Q: The target is a DUF1934 domain-containing protein from Paenibacillus.

Target sequence: MSVWSPVKLQIHSVADGEKVNQQVVGEALRKGNALYIRYVEEEQLPGSEPIRNTVKITDHSVKLIRHGGVESEQTFEQGKRLPGFYRSPYSSFALSTDTKELSLSLSNLSGKISFSYDLYVFEEQSGQLSISIEIQEDQ

Starting nanobody, numbered sequentially: QVQLVESGGGLVQAEGSLRLSCLVSGDIYSGYYMGWYRQAPGKQREFVARIEYSGIIEYADSVRGRFTISKDNSKKTLYLQMGSLQPEDTAVYYCRLSTRTTYWGQGTQVTVSS

The two are predicted to dock like this:
């Protein structure tokens, strides 16, 4: 029986040089060779269900999974351009993420992950981003 | 505090173009979601376009290919470039920024004459 433990998350996003820092409460679970983080986005989109995020972290990979008002998957592995998707009530399209850097520094349920990538929508580059998540066990 | 001020609306002929601006004032410029909504007379407010923190840009089907959302970090401004405008695009356009709290602008009127 797996048990999720509460964590505090510091999410730092940079898009086109603009930094956004956010602090959310979520949960973490180690299962097999993966660390799972989940949280609910605080933004409530008009006419949509809440968006639940799951971050799956393995030794060399990060997968971002979103469910609810948005359905989405993005996979990050250093040096690879990997496929994903985005679906909402308004649109559905294929994505890919070309991961430039991936850094993982984790101990049990705490630590930091960082990754930077180029985002493609179909064949065209749509943006350059970096994300870091600091995870602190809340216990 | 964050305040959003839209500008750039007005009267334009069909097939014309307009660029809306949303100046973000306060300590926070970016959020998880930045976007545009619109409300035509007698209708519910509807989604137009958004940029989310993951870099994804999304458009409503009715505007895809005609409208472009963008931002300029140095000016703390969100834009909506509207092209090939039609009478059904007539509405009050609202800027929205969502972080922990959702912020709306007061709106700017766009009127497209046939």
């Amino acid at each position: 029986m797996s048990v999720w433990s509460p964590v505090k998350l510091q999410i730092h996003s940079v898009a086109d040089g603009e930094k956004v820092n956010q602090q959310v409460v979520g949960e973490a679970l180690r299962k097999g060779n993966a660390l799972y983080i989940r949280y609910v986005e605080e933004e409530q989109l008009p006419g949509s269900e809440p968006i639940r995020n799951t971050v799956k972290i393995t030794d060399h990979s990060v997968k971002l999974i979103r469910h609810g008002g948005v359905e989405s998957e993005q996979t990050f592995e250093q040096g690879k351009r990997l496929p994903g998707f985005y679906r909402s009530p308004y649109s559905s399209f294929a994505l890919s993420t070309d991961t430039k850097e991936l850094s993982l520094s984790l101990s049990n349920l705490s630590g930091k992950i960082s990754f930077s990538y180029d985002l493609y929508v179909f064949e065209e580059q749509s943006g350059q981003l970096s994300i870091s998540i600091e995870i602190q066990e809340d216990q | 505090q964050v305040q959003l001020v839209e500008s750039g609306g007005g009267l334009v002929q069909a097939e014309g173009s307009l660029r809306l601006s949303c100046l973000v004032s306060g300590d926070i410029y970016s959020g998880y979601y930045m976007g545009w909504y619109r409300q035509a007379p007698g209708k519910q407010r509807e989604f137009v376009a958004r940029i989310e923190y993951s870099g994804i840009i999304e458009y409503a089907d009715s505007v895809r290919g005609r409208f472009t959302i963008s931002k300029d970090n140095s000016k703390k401004t969100l834009y909506l470039q509207m092209g090939s405008l039609q009478p059904e695009d007539t509405a009050v356009y609202y800027c929205r920024l969502s972080t922990r709290t959702t912020y709306w602008g007061q709106g700017t009127q766009v009127t497209v004459s046939s």

All structures and binding changes here are a computational model's predictions, not experimental observations.

What happens with Y33L and T99N in the binder?

A: Predicted binding is much weaker, so both are dropped. In CDR1, Y33 hydrogen-bonds to the target's E41 and R66 and rests against E43, while T99 in CDR3 only grazes E43. The variant cannot be placed reliably. Leucine cannot make tyrosine's hydrogen bonds, a plausible cause, though the changes are not separated.

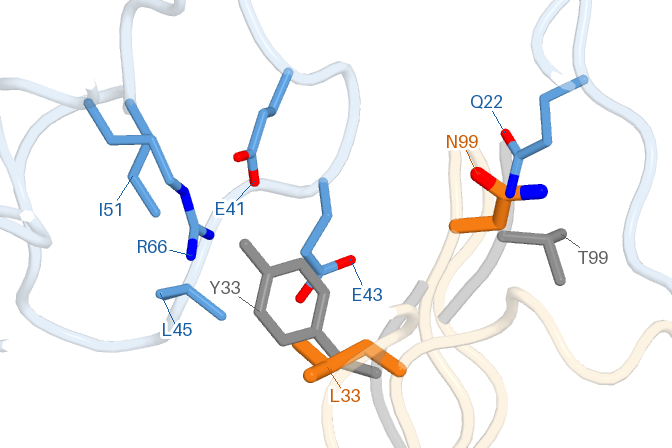
Y33L and T99N overlaid on the earlier pose near target E41, E43 and R66, with old side chains gray, new ones orange and target residues blue. Each close-up shows one of several predicted models, with close polar atoms joined by dashes; a bond that most other predictions lack is treated as absent in the text.

Q: How about R50L with S98A?

A: The pair is expected to hurt, and the start remains the running best. R50 in CDR2 hydrogen-bonds to target Y86, and S98 in CDR3 to target E43. Neither replacement side chain can do that, and the variant's position is uncertain.

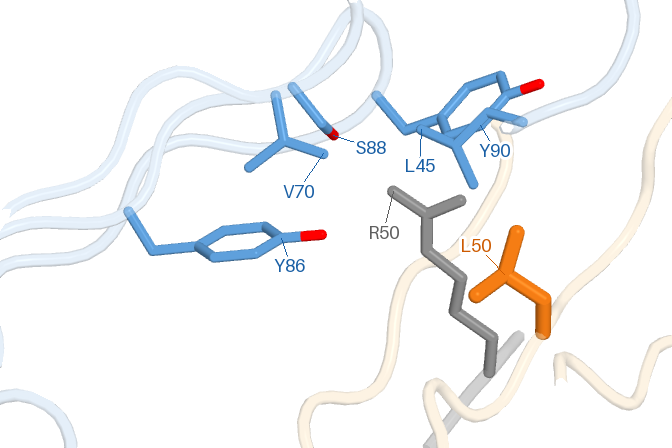
R50L near target Y86, S88 and Y90.

Q: And S54N, in CDR2?

A: The modelled interface improves, making this the running best. Serine only brushes the target around R66 and Y117, whereas asparagine gains a backbone hydrogen bond with Y117, which may explain the benefit. Binder Y53 also gains contact with target V20, while binder R100 loses its packing against target E42.

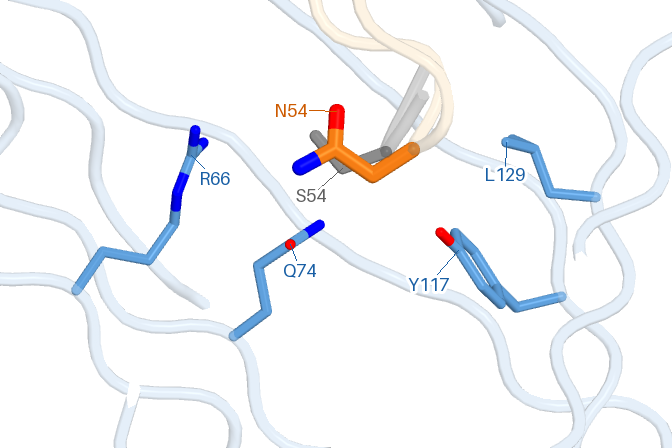
S54N beside target R66, Q74 and Y117.

Q: What do Y53R and T102V do?

A: Predicted binding is stronger, and both are kept. In CDR2, Y53 lies against target S13 and V20; arginine instead forms salt bridges with E41 and E43 and a hydrogen bond to Q22. Positive charge seems well suited to this acidic loop. In CDR3, V102 trades threonine's hydrogen bond to target E43 for packing against Q44 and P46. Binder S98 and T99 gain bonds to the backbone of target Q44, though N54 loses its bond to target Y117.

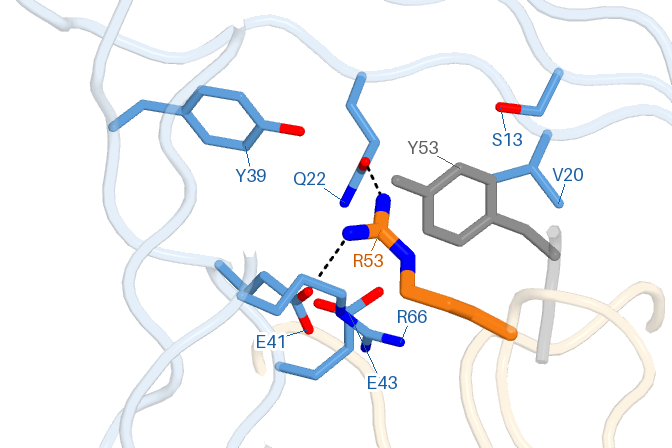
Y53R among target V20, Q22, E41 and E43.

Q: What about G55L and T101G?

A: The modelled interface deteriorates, so neither stays. Glycine 55 in CDR2 scarcely reaches the target, while leucine meets its A15, D16, G127 and L129. CDR3 position 101 has no lasting contact either way. However, binder R53 loses its salt bridge to target E43, and T99 its bond to target Q44. Glycine at 101 might loosen CDR3.

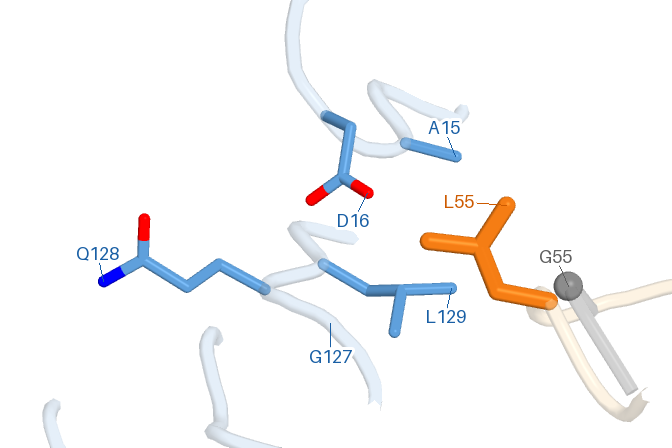
G55L near target A15, D16 and L129.

Q: And G55L with E58D and T99S?

A: Predicted binding is about the same, and the running best stands. L55 makes the same new contacts. In CDR2, the shorter D58 keeps hydrogen bonds to target S88 and S91 and touches Y90, but loses glutamate's bond to Y86. S99 lacks threonine's backbone bond to target Q44. Gains and losses may cancel.

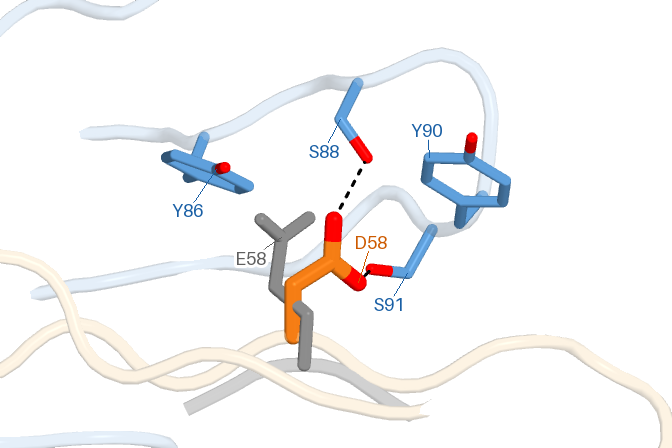
E58D beside target Y86, S88, Y90 and S91.

Q: What does R53Y do?

A: This is expected to be a weaker binder, so arginine stays. Tyrosine returns to target S13 and V20, giving up the salt bridges to E41 and E43 and the bond to Q22. Because V102 remains, this step isolates position 53 and supports the case for positive charge there.

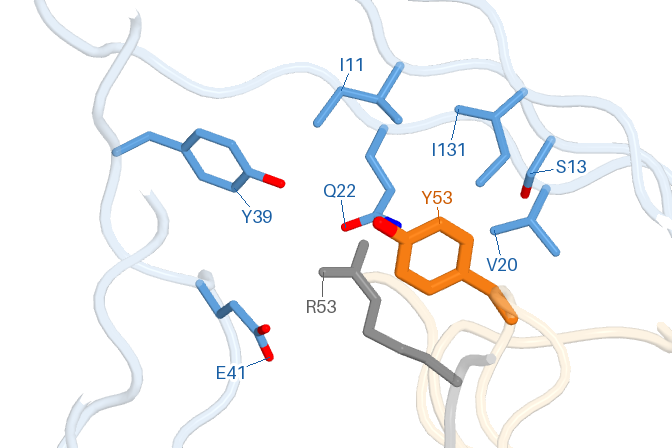
R53Y near target S13, V20, Q22 and E41.

Q: How do G55L and T99S fare?

A: The modelled interface is essentially unchanged, and neither is adopted. L55 touches target A15, G127 and L129. This time S99 keeps the bond to target Q44, which joins backbone to backbone and so need not depend on threonine's side chain.

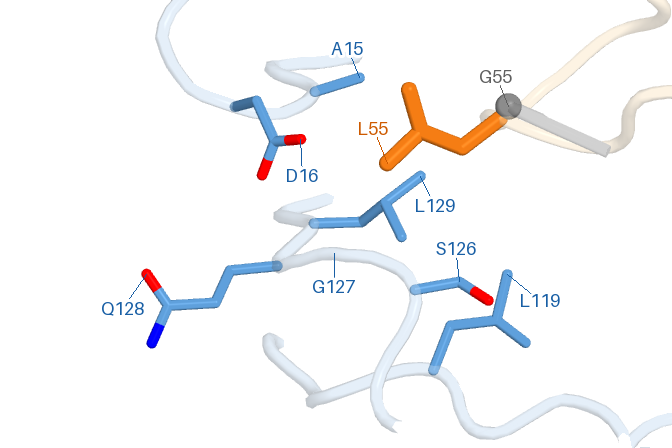
G55L near target A15, G127 and L129.

Q: And G55L with E58D?

A: Predicted binding again holds level, leaving the running best in place. L55 adds its packing, while D58 holds target S88 and S91 but not Y86. Binder R53 also loses its salt bridge to target E41. Either acid seems tolerable at 58, at least alongside L55.

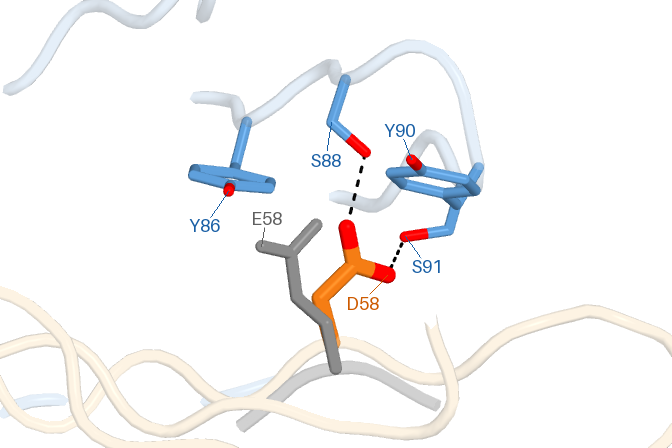
E58D near target Y86, S88 and S91.

Q: What comes of Y33N and R100Y?

A: They are expected to hurt badly and are discarded. Y33 bonds to target E41 and R66 and lies against E43 and L45; R100 in CDR3 forms a salt bridge with target E42. No dependable pose emerges. Asparagine probably lacks the reach needed at 33, and tyrosine removes the charge at 100.

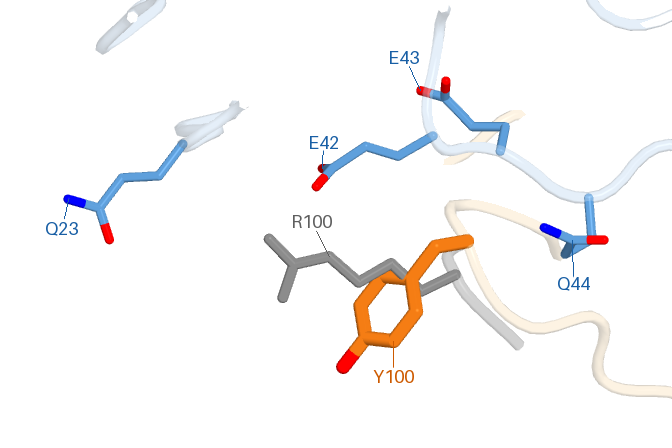
R100Y overlaid on the earlier pose near target E42, E43 and Q44.

Q: What about S98P with R100V?

A: Predicted binding is far weaker, so both go. Proline cannot donate a hydrogen bond to target Q44's backbone and may distort CDR3, while valine cannot pair with target E42's charge. With the pose unresolved, either could be responsible.

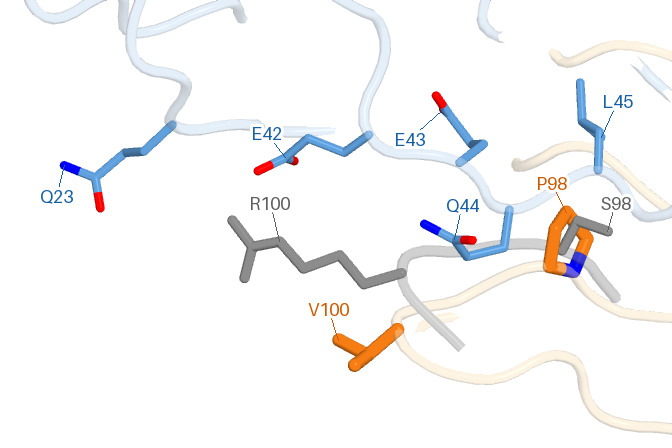
S98P and R100V overlaid on the earlier pose near target E42, Q44 and L45.

Q: And Y32T with I56E?

A: The modelled interface deteriorates sharply, and the pair is dropped. Y32 in CDR1 rests against target V20, Q22 and E43, and I56 in CDR2 against target Y86, F93 and L95. The variant's placement is unclear, but shrinking the ring and putting charge on a hydrophobic patch could both be costly.

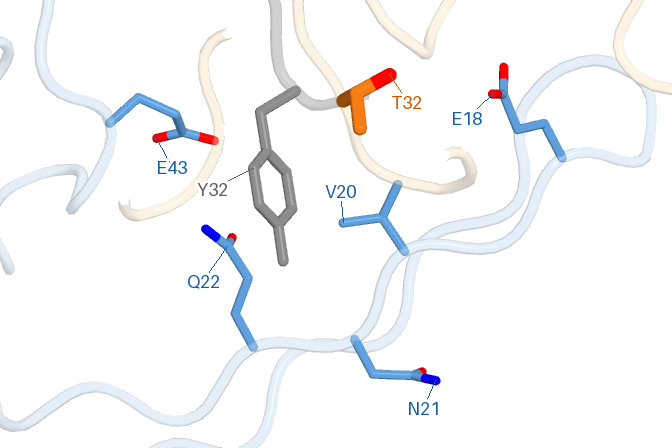
Y32T overlaid on the earlier pose near target V20, Q22 and E43.

Q: How do Y33I and E52Y turn out?

A: This is expected to be a much weaker binder, and it is set aside. Isoleucine removes Y33's hydrogen-bonding group, and tyrosine removes the charge that pairs CDR2's E52 with target R66. The pose is unreliable, perhaps because R66 loses both partners.

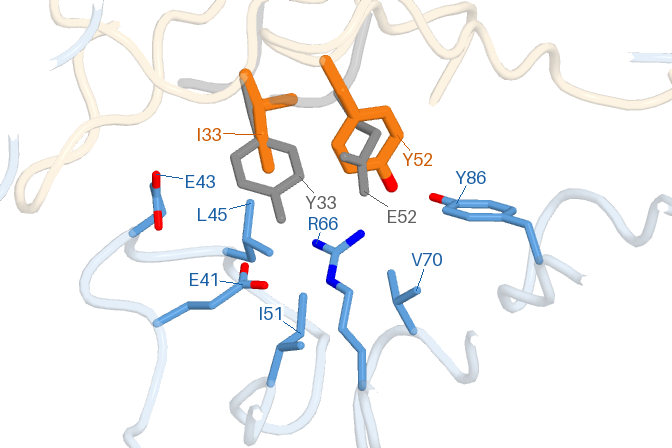
Y33I and E52Y overlaid on the earlier pose near target E41, R66 and Y86.

Q: What about I28T and M34I, in CDR1?

A: They are expected to help, and become part of the running best. Neither position touches the target consistently, before or after, so contacts do not explain the gain. An effect on loop shape is possible.

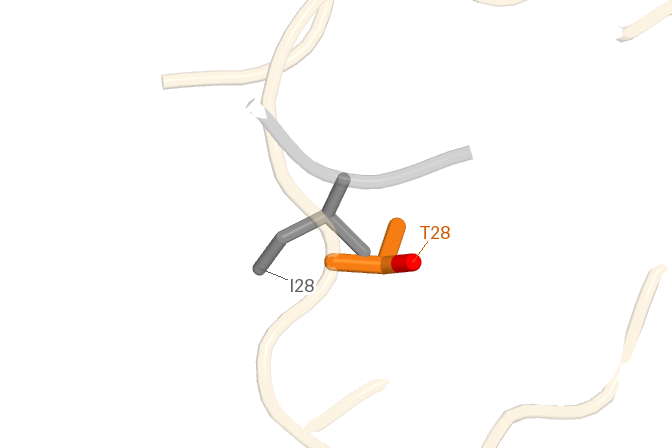
I28T, with no target residue close enough to draw.

Q: What does G55L do alone?

A: Predicted binding hardly moves, so it is not kept. Glycine just skims target L119, while leucine lies against A15, D16 and L129. Added contact is evidently not enough. This neutrality also casts suspicion on T101G in the earlier pairing.

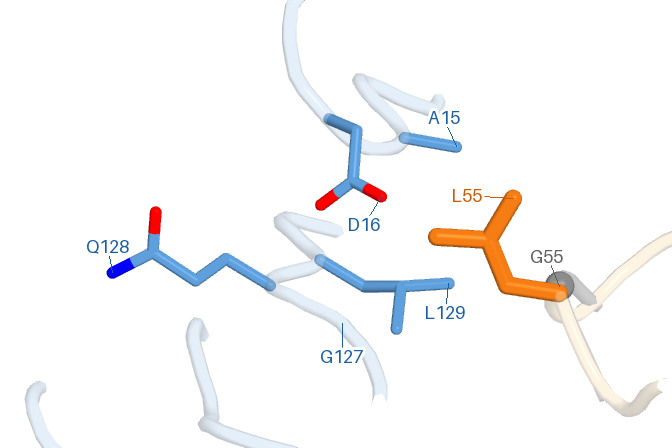
G55L beside target A15, D16 and L129.

Q: And S98D?

A: The modelled interface deteriorates, and serine stays. Aspartate loses the bond to target Q44's backbone and only grazes L45. The pose shifts, and binder Y33 loses its bonds to target E41 and R66. The acidic target loop may repel the added negative charge.

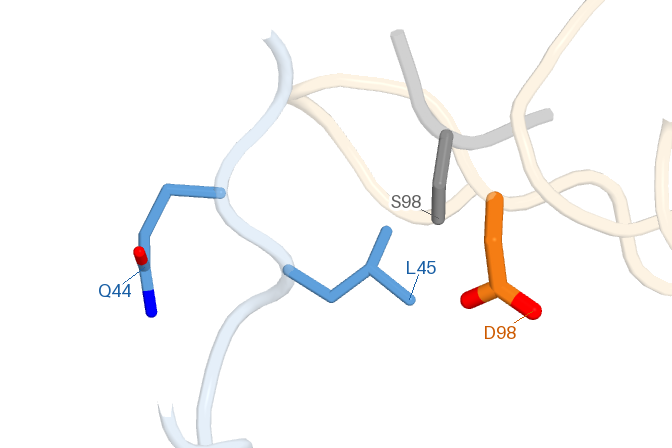
S98D near target Q44 and L45.

Q: What happens with S30G, G31A and G55L?

A: Predicted binding is stronger, and all three are carried forward. CDR1 positions 30 and 31 only brush the target around V20 and Q22, before and after, while L55 again meets target A15, D16 and L129. Since G55L alone is neutral, the CDR1 changes seem to matter, alone or together with it, though their contacts do not show why.

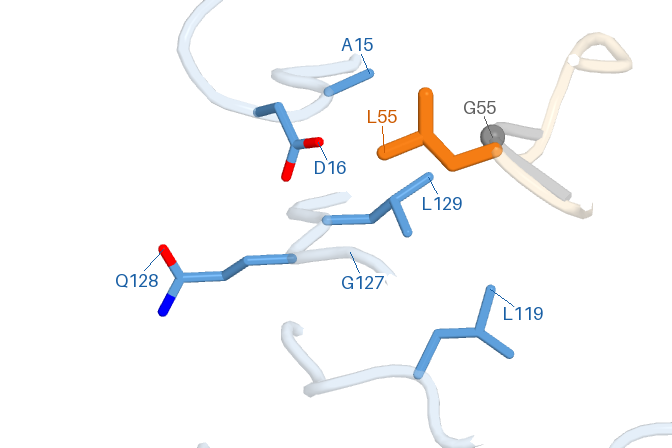
G55L against target A15, D16 and L129.

Q: How about L55I and I56Y?

A: The pair is expected to hurt greatly and is rejected. I55 keeps target L129 but loses A15 and D16, while Y56 still touches target Y86, F93 and L95. Binder E52 comes close to the like-charged target E41, Y32 loses target E18, and R53 loses its bond to target Q22. The bulkier ring or altered branching may displace neighbouring residues.

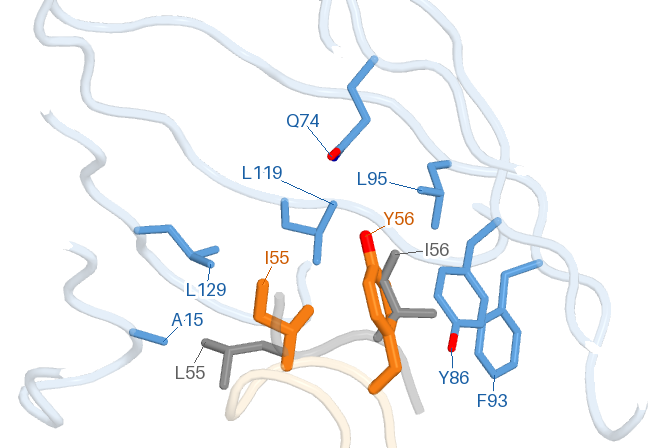
L55I and I56Y near target Y86, F93, L95 and L129.

Q: Which design is best overall?

A: The one carrying I28T, S30G, G31A, M34I, Y53R, S54N, G55L and T102V. It is expected to be a much stronger binder than the start, and its interface is modelled with confidence.

Final sequence: QVQLVESGGGLVQAEGSLRLSCLVSGDTYGAYYIGWYRQAPGKQREFVARIERNLIIEYADSVRGRFTISKDNSKKTLYLQMGSLQPEDTAVYYCRLSTRTVYWGQGTQVTVSS

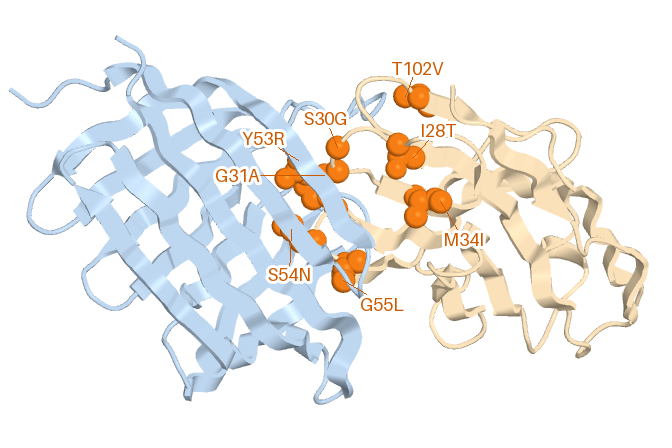
The final complex, with the target pale blue, the binder pale orange and side chains that differ from the start as orange spheres.

Q: What does this target want from a binder?

A: The predictions favor positive charge facing its acidic loop: binder R53 for target E41 and E43, and R100 for E42. Binder S98 and T99 bond to the backbone of target Q44, with V102 against Q44 and P46. Target R66 is held by the binder's acidic E52 and by Y33, whose long, polar aromatic side chain also reaches E41.

Target Y86, F93 and L95 appear to suit a compact hydrophobic side chain such as binder I56, while binder R50 and E58 supply hydrogen bonds around Y86. Binder Y32, K71 and N73 meet target E18, and leucine fits at binder position 55 without a predicted gain on its own.

The clearest changes to avoid in the binder are tyrosine at 53 and aspartate at 98. The predictions also argue against replacing Y33 or R100, or adding charge or bulk at 56, though that evidence comes only from paired changes.